A phenylalanine on one of the target's helices is the landmark of this site, which also takes in a second helix, neighbouring strands and loops, and the start of the chain. The target is a DUF2325 domain-containing protein from Bacillota, possibly just one domain of it, and the binder is a nanobody. Every structure and every change in binding here is a computer prediction, not a measurement.

Target sequence: MSSILIVGGDRLGVIPEKLRAFGYTKVNHISGRKTKMVKKQIPYETNSILILTDYVNHNMLYSIKKQAANQKIPVYFAKRSWAYIEQSLKA

Starting nanobody: QVQLQESGGGLVQAGGSLRLSCAASGSTSSIIRIGWYRQAPGKQRELVAVIIARSINYADSVKGRFTISRDNAKNTVYLQMDSLRPEDTAVYYCNAKASGYGVYEYWGQGTQVTVSS

Here is the predicted structure of the unmutated complex.
Amino acid sequence: MSSILIVGGDRLGVIPEKLRAFGYTKVNHISGRKTKMVKKQIPYETNSILILTDYVNHNMLYSIKKQAANQKIPVYFAKRSWAYIEQSLKA
Amino acid sequence: QVQLQESGGGLVQAGGSLRLSCAASGSTSSIIRIGWYRQAPGKQRELVAVIIARSINYADSVKGRFTISRDNAKNTVYLQMDSLRPEDTAVYYCNAKASGYGVYEYWGQGTQVTVSS
């Protein structure tokens, strides 16, 4: 199972469909809209994290990056468009 | 267009090791997903190991015994197969998915791996 968590953004458009086409069998999303959650837990068995830099809360970003480092999960950064995401996945 | 060529298959005794190679050529910079499938006689083709971007995943049946790796300079993906069992006998296929106008999928011709008792 290849699971990816998208952090940030509001509406994702075609992004989840395109990620599934490359074999991410589970696509989860934590919206970039303001949430007052003190801690946001990375979903169980997350293999990759995609951070959409356009609309992401600074405190949430810090928390997610720390959790990813502790669990050795690769993190990708991109603006919210498939062209930027694609480039980040190839790098 | 992407072309995939497998090599390294053969006959090996149970408990032995083999290393498969998949050389990619053509528009290889567009590849986001590359990996290995296998098909035993009378069975459906199944995923063995895959690299998607910088993440690796294995079928449960090969975890701990098989290792997938990539040499970007040579555009080659390897499958190191250790502690081989007769159940691993199959044709092994390299498979890639590349970005472009849509998602394009490519298959190699396959390489036979036979593990004897």

Numbering runs sequentially along each chain, without an antibody scheme. The phenylalanine is target F22, and the nanobody approaches the site with its three loops, CDR1, CDR2 and CDR3. All substitutions are in the nanobody, and each trial is made on and compared with the template, the best design so far.

## Trial 1: position 54

Q: Does R54->E bring about stronger predicted binding than the template's?

A: No, predicted binding weakens sharply. In CDR2, R54 hydrogen-bonds to the backbone of target V75, lies against target Y76 and bonds to it through its own backbone. The variant has no reliable docked structure. Glutamate is shorter and cannot donate arginine's hydrogen bonds, which may explain the loss.

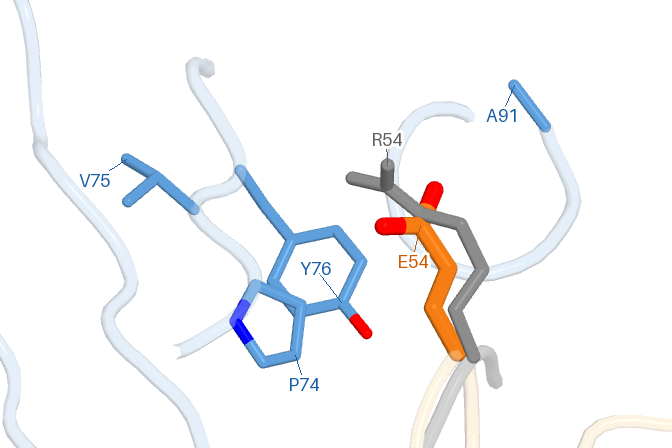
R54->E laid onto the template's pose near target V75 and Y76, with the old side chain gray, the new one orange and target residues blue. The close-ups each come from a single predicted structure, whose polar contacts are dashed; the text follows the consensus of the predictions, so the two can differ.

## Trial 2: position 97

Q: Would K97->W be a predicted gain or loss for binding?

A: A large predicted loss. K97 in CDR3 rests on target F22 and hydrogen-bonds to the backbone of target A21. The variant cannot be placed with confidence, perhaps because a broad, rigid ring cannot copy lysine's slender reach.

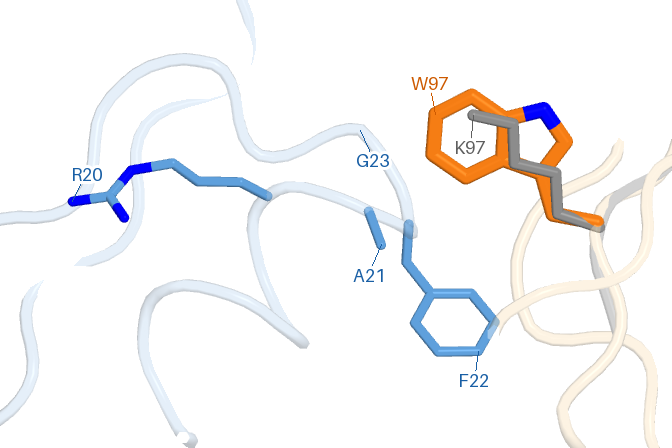
K97->W laid onto the template's pose beside target A21 and F22.

## Trial 3: positions 29 and 55

Q: Is S29->I + S55->D expected to improve binding, or be a liability?

A: It is a serious predicted liability. S29 in CDR1 only grazes target K90, while S55 in CDR2 hydrogen-bonds to target S48. No dependable complex emerges. Aspartate may be awkward to bury here, but either substitution could be responsible.

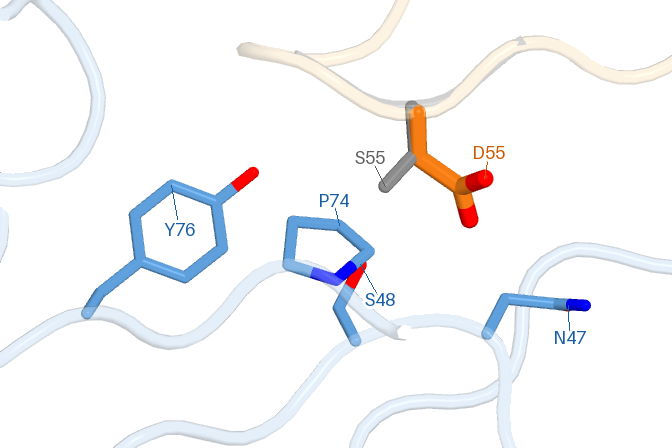
S55->D laid onto the template's pose near target N47 and S48.

## Trial 4: positions 52 and 98

Q: Is the I52->L + A98->D variant predicted to be a stronger binder?

A: No, it is modelled as far weaker, with its placement uncertain. I52 in CDR2 sits against target G23 and Y24, and A98 in CDR3 brushes target F22. Leucine shifts a branch point and aspartate brings charge near an aromatic ring, and their effects cannot be separated.

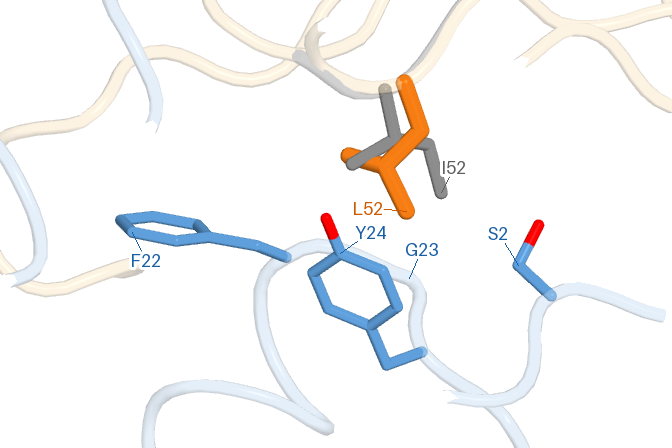
I52->L beside target G23 and Y24.

## Trial 5: positions 97 and 99

Q: Would ordering K97->A + S99->D give me a better binder, by prediction?

A: No, a much worse one is expected, with no settled binding mode. Alanine cannot make K97's bond to target A21. S99 in CDR3 touches and hydrogen-bonds to target E86, which could repel an aspartate. Either change might be enough.

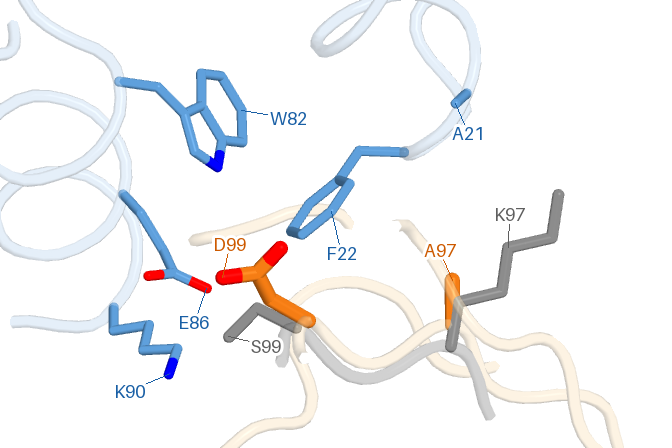
K97->A + S99->D with target A21, F22 and E86.

## Trial 6: position 99

Q: Does S99->L alone strengthen computed binding?

A: No, computed binding falls steeply and the docking becomes unreliable. Leucine removes the hydroxyl that bonds to target E86 and puts a larger, greasy group beside that charge. The position seems to suit something small and polar.

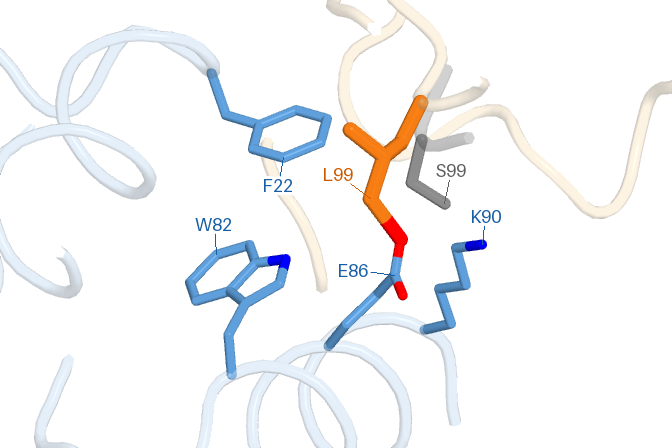
S99->L near target E86 and K90.

## Trial 7: position 32

Q: Would I32->P be a gain or a loss in modelled binding?

A: A heavy modelled loss, leaving no trustworthy pose. I32 in CDR1 nestles against target F22, L89 and K90, bridging the two helices. Proline probably fills this largely hydrophobic space poorly and may also distort the loop.

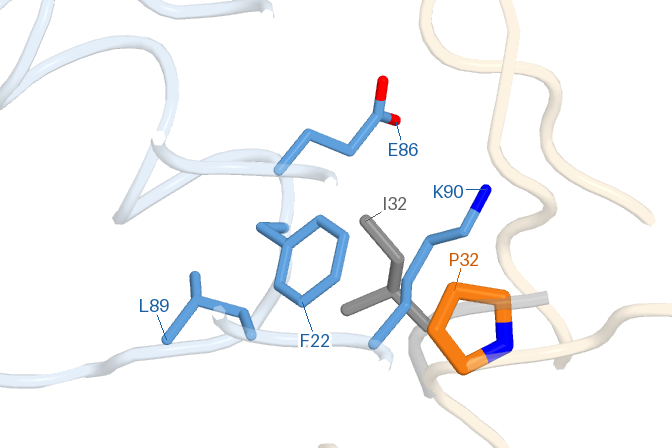
I32->P among target F22, L89 and K90.

## Trial 8: positions 33 and 99

Q: Does R33->E + S99->T improve predicted binding, or is it a liability?

A: It is a major predicted liability, and the new contacts are uncertain. R33 in CDR1 lightly touches target F22 and G23, and glutamate reverses its charge. Threonine keeps the hydroxyl that S99 offers target E86 but adds a methyl group. Neither can be blamed alone.

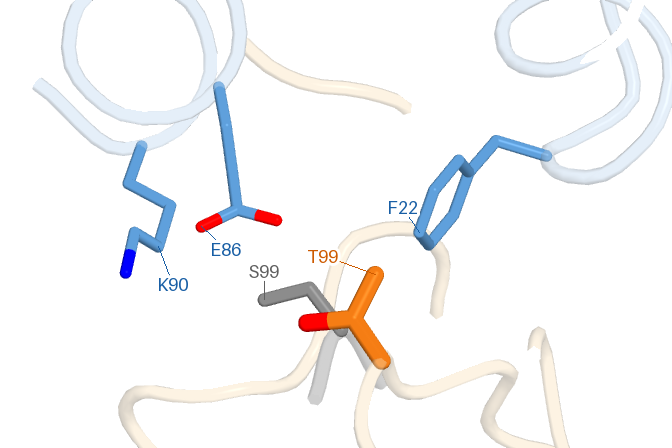
S99->T laid onto the template's pose near target E86 and K90.

## Trial 9: position 53

Q: Is the A53->G variant expected to bind more strongly?

A: No, it is predicted to be weaker. A53 in CDR2 fits against target Y76 and L89, whereas glycine hardly reaches them. Nanobody N57 gains contact with target S2, but that apparently does not repay the lost methyl group and a possibly looser loop.

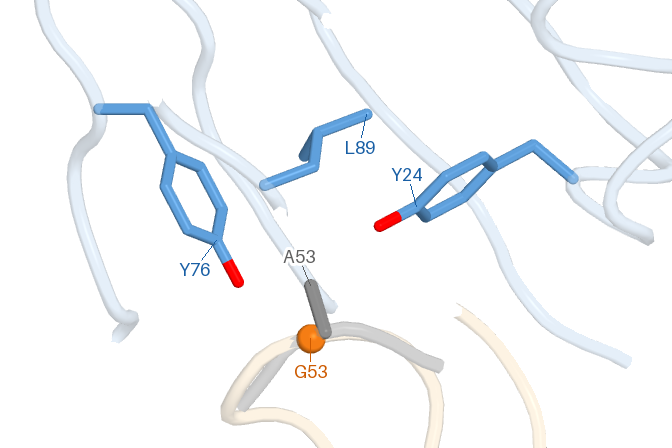
A53->G beside target Y76 and L89.

## Trial 10: positions 55 and 103

Q: Would ordering S55->Y + V103->H get me a better predicted binder?

A: No, a far worse one in the prediction, with no clear docking. Tyrosine may crowd the spot where S55 meets target S48. V103 in CDR3 covers target A21 and F22, a nonpolar patch that may suit histidine less well. Each one's share is unknown.

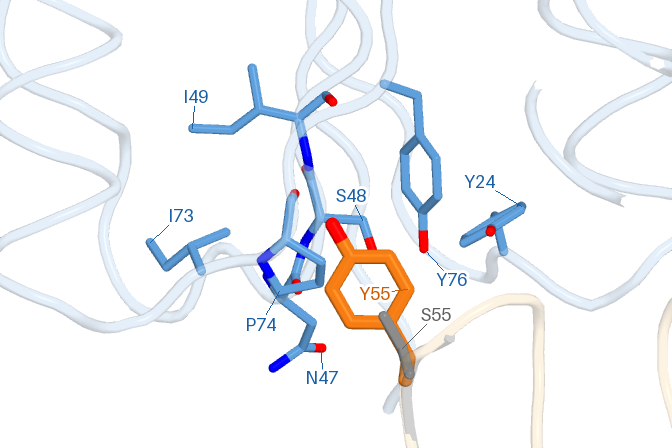
S55->Y laid onto the template's pose near target N47, S48 and P74.

## Trial 11: positions 30 and 97

Q: Does S30->Q + K97->M bring about stronger modelled binding?

A: No, modelled binding weakens greatly and no convincing complex forms. S30 in CDR1 only skims target K90. Methionine resembles lysine in shape but lacks the amine for bonding to target A21. That loss fits every replacement of K97 so far, although S30->Q may contribute.

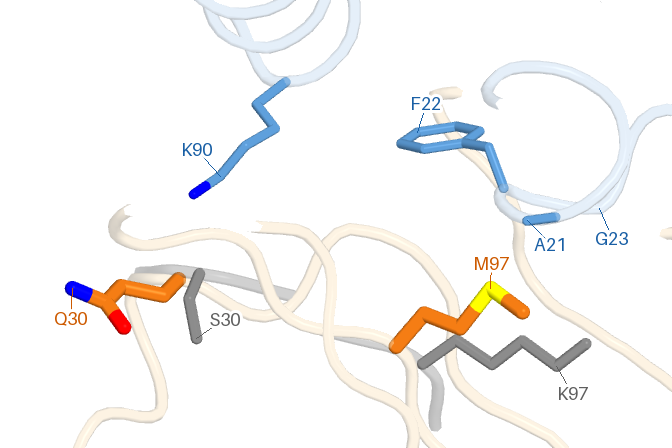
S30->Q + K97->M with target A21, F22 and K90.

## Trial 12: position 54

Q: Would R54->M be a computed gain or loss for binding?

A: A large computed loss, without a reliable pose. Methionine could in principle lie along target Y76, but its side chain cannot donate a bond to the backbone of target V75. Since a neutral replacement fares badly too, the trouble with glutamate probably goes beyond its negative charge.

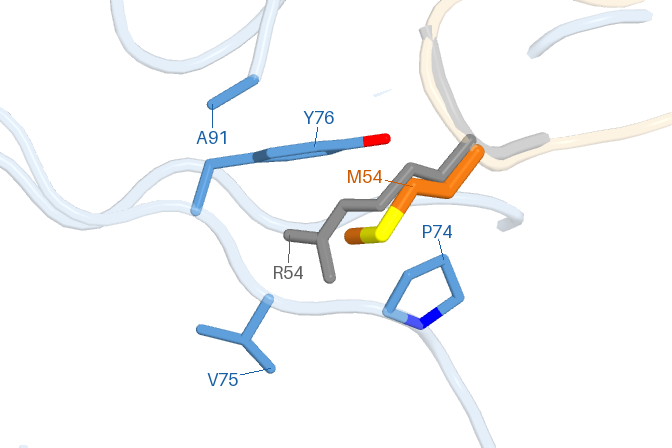
R54->M near target P74, V75 and Y76.

## Trial 13: position 32

Q: Is I32->V predicted to help binding, or to be a liability?

A: It is a severe predicted liability, and the variant's position is left in doubt. Valine keeps isoleucine's branching and is just one carbon smaller. Together with the proline result, this suggests that the space between target F22, L89 and K90 needs filling completely.

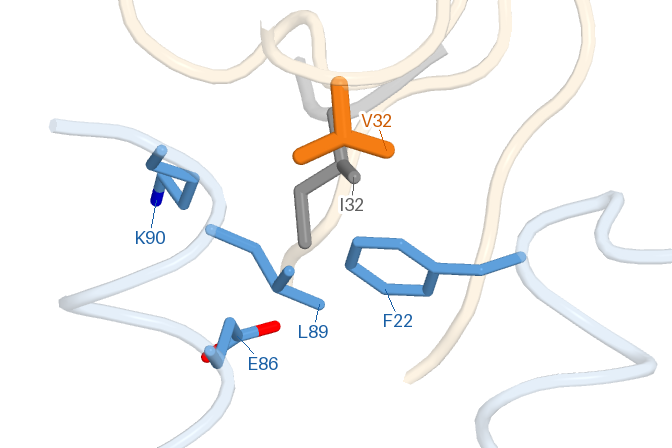
I32->V among target F22, L89 and K90.

## Trial 14: positions 57 and 104

Q: Is the N57->D + Y104->L variant a stronger binder in the prediction?

A: Yes, it is predicted to be stronger, and it becomes the template. In CDR2, D57 keeps N57's contact with target M1 and its hydrogen bond to that residue's backbone. Position 104 in CDR3 has no lasting target contact before or after, while nanobody S55 gains a bond to the backbone of target N47. Aspartate may suit the positive amino terminus of the target as modelled, but neither substitution is tested alone.

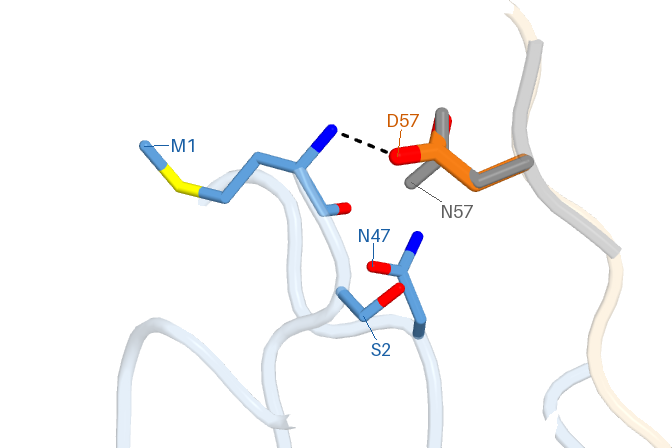
N57->D near target M1, S2 and N47.

## Trial 15: position 52

Q: Would ordering I52->V give me a better predicted binder than I have now?

A: No, a much worse one is expected, with no firm placement. I52 lies against target G23 and Y24. Glycine has no side chain to meet it halfway, so the shorter valine may leave a gap.

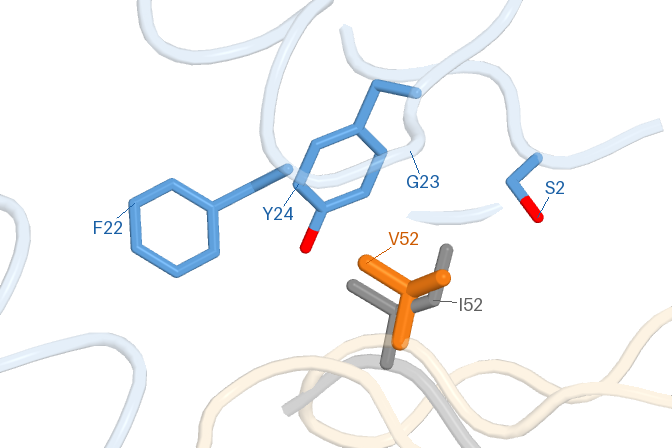
I52->V beside target G23 and Y24.

## Trial 16: position 52

Q: Does I52->M lead to stronger computed binding?

A: No, computed binding drops sharply and the docking is uncertain. Methionine is hydrophobic and about isoleucine's size, but unbranched and flexible. The surface at target G23 and Y24 appears to select for shape as well as greasiness.

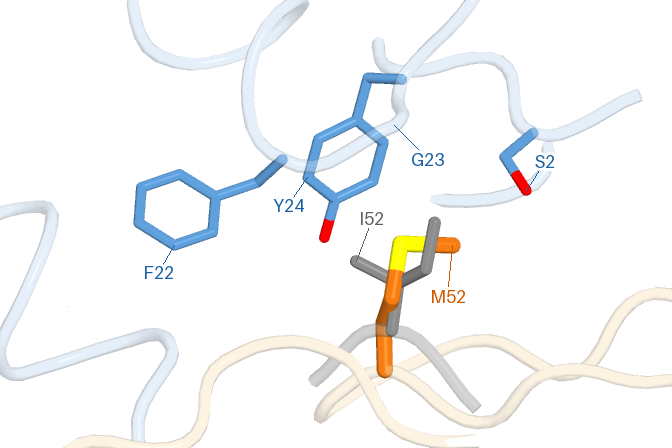
I52->M laid onto the template's pose beside target G23 and Y24.

## Trial 17: positions 30 and 52

Q: Would S30->G + I52->Y be a predicted gain or loss?

A: A large predicted loss, with no credible bound arrangement. Glycine removes the serine that skims target K90, and tyrosine puts a bulky ring where isoleucine meets target G23 and Y24. The other results at position 52 make tyrosine the likelier cause, though it is not isolated.

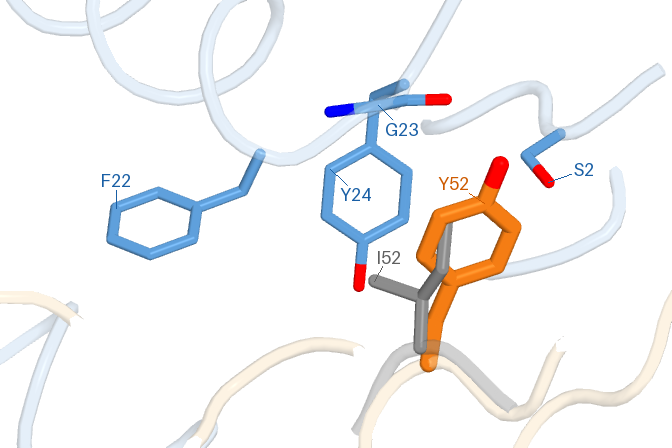
I52->Y laid onto the template's pose near target F22, G23 and Y24.

## Trial 18: positions 30 and 54

Q: Does S30->D + R54->L improve modelled binding, or is it a liability?

A: It is a major modelled liability, and no pose can be trusted. In this template, R54 lies on target Y76 and bonds to it through its own backbone. Leucine lacks arginine's reach and charged tip, as do the earlier replacements. Aspartate might attract target K90, but its own effect cannot be read from this pair.

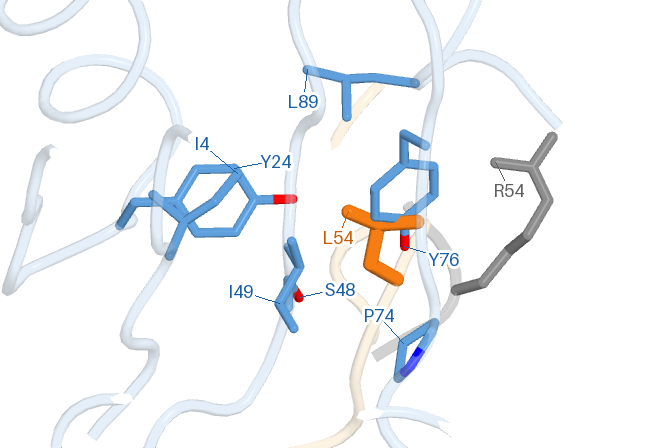
R54->L laid onto the template's pose near target P74, Y76 and L89.

## Trial 19: position 55

Q: Is the S55->A variant predicted to be a stronger binder?

A: Yes, stronger binding is predicted, and the substitution is kept. S55 hydrogen-bonds to target S48 and the backbone of target N47, whereas alanine simply rests against N47. The contacts alone do not explain the gain. Those bonds may not repay the cost of stripping water from a hydroxyl, and a need for small size would also fit the aspartate and tyrosine trials.

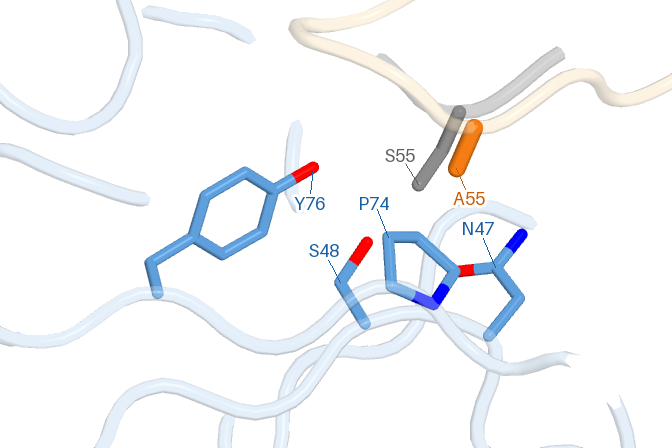
S55->A beside target N47 and S48.

## What the target wants

The best design carries S55->A + N57->D + Y104->L. It is predicted to bind far better than the starting nanobody, with a confidently modelled interface.

Final nanobody: QVQLQESGGGLVQAGGSLRLSCAASGSTSSIIRIGWYRQAPGKQRELVAVIIARAIDYADSVKGRFTISRDNAKNTVYLQMDSLRPEDTAVYYCNAKASGYGVLEYWGQGTQVTVSS

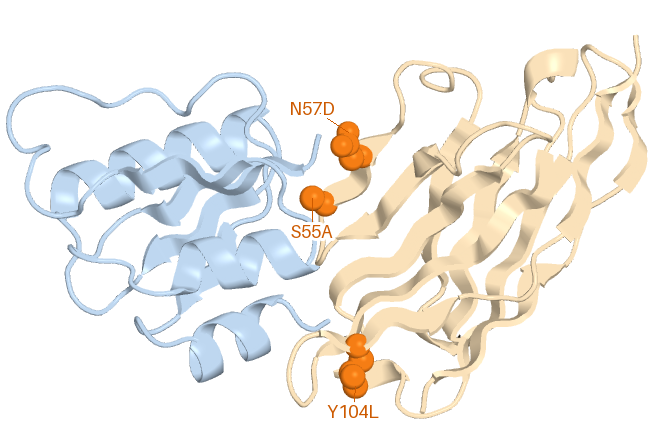
The final complex, with the target pale blue, the nanobody pale orange and the side chains that differ from the start as orange spheres.

The predictions favor a closely fitted hydrophobic core. Nanobody I32 covers target F22, L89 and K90, I52 meets target G23 and Y24, and A53 supplies a methyl group to target Y76 and L89. V103 also covers target A21 and F22, though it is never changed alone.

Around that core, they favor long, positive side chains that reach the target's backbone: K97 to target A21, and R54 to target V75 while lying along P74 and Y76. Position 99 appears to want a small polar residue, and in the final design its serine touches target E86 and hydrogen-bonds to target K90.

The predicted gains come with changes in CDR2 near the site's edge. Alanine is favored at position 55, against target N47. Aspartate at 57 bonds to the backbone of target M1 and S2, although any credit is shared with L104.

The predictions argue against shrinking or reshaping either isoleucine, even conservatively, removing the methyl group at 53, giving up the long basic side chains at 54 and 97, or placing hydrophobic bulk at 99.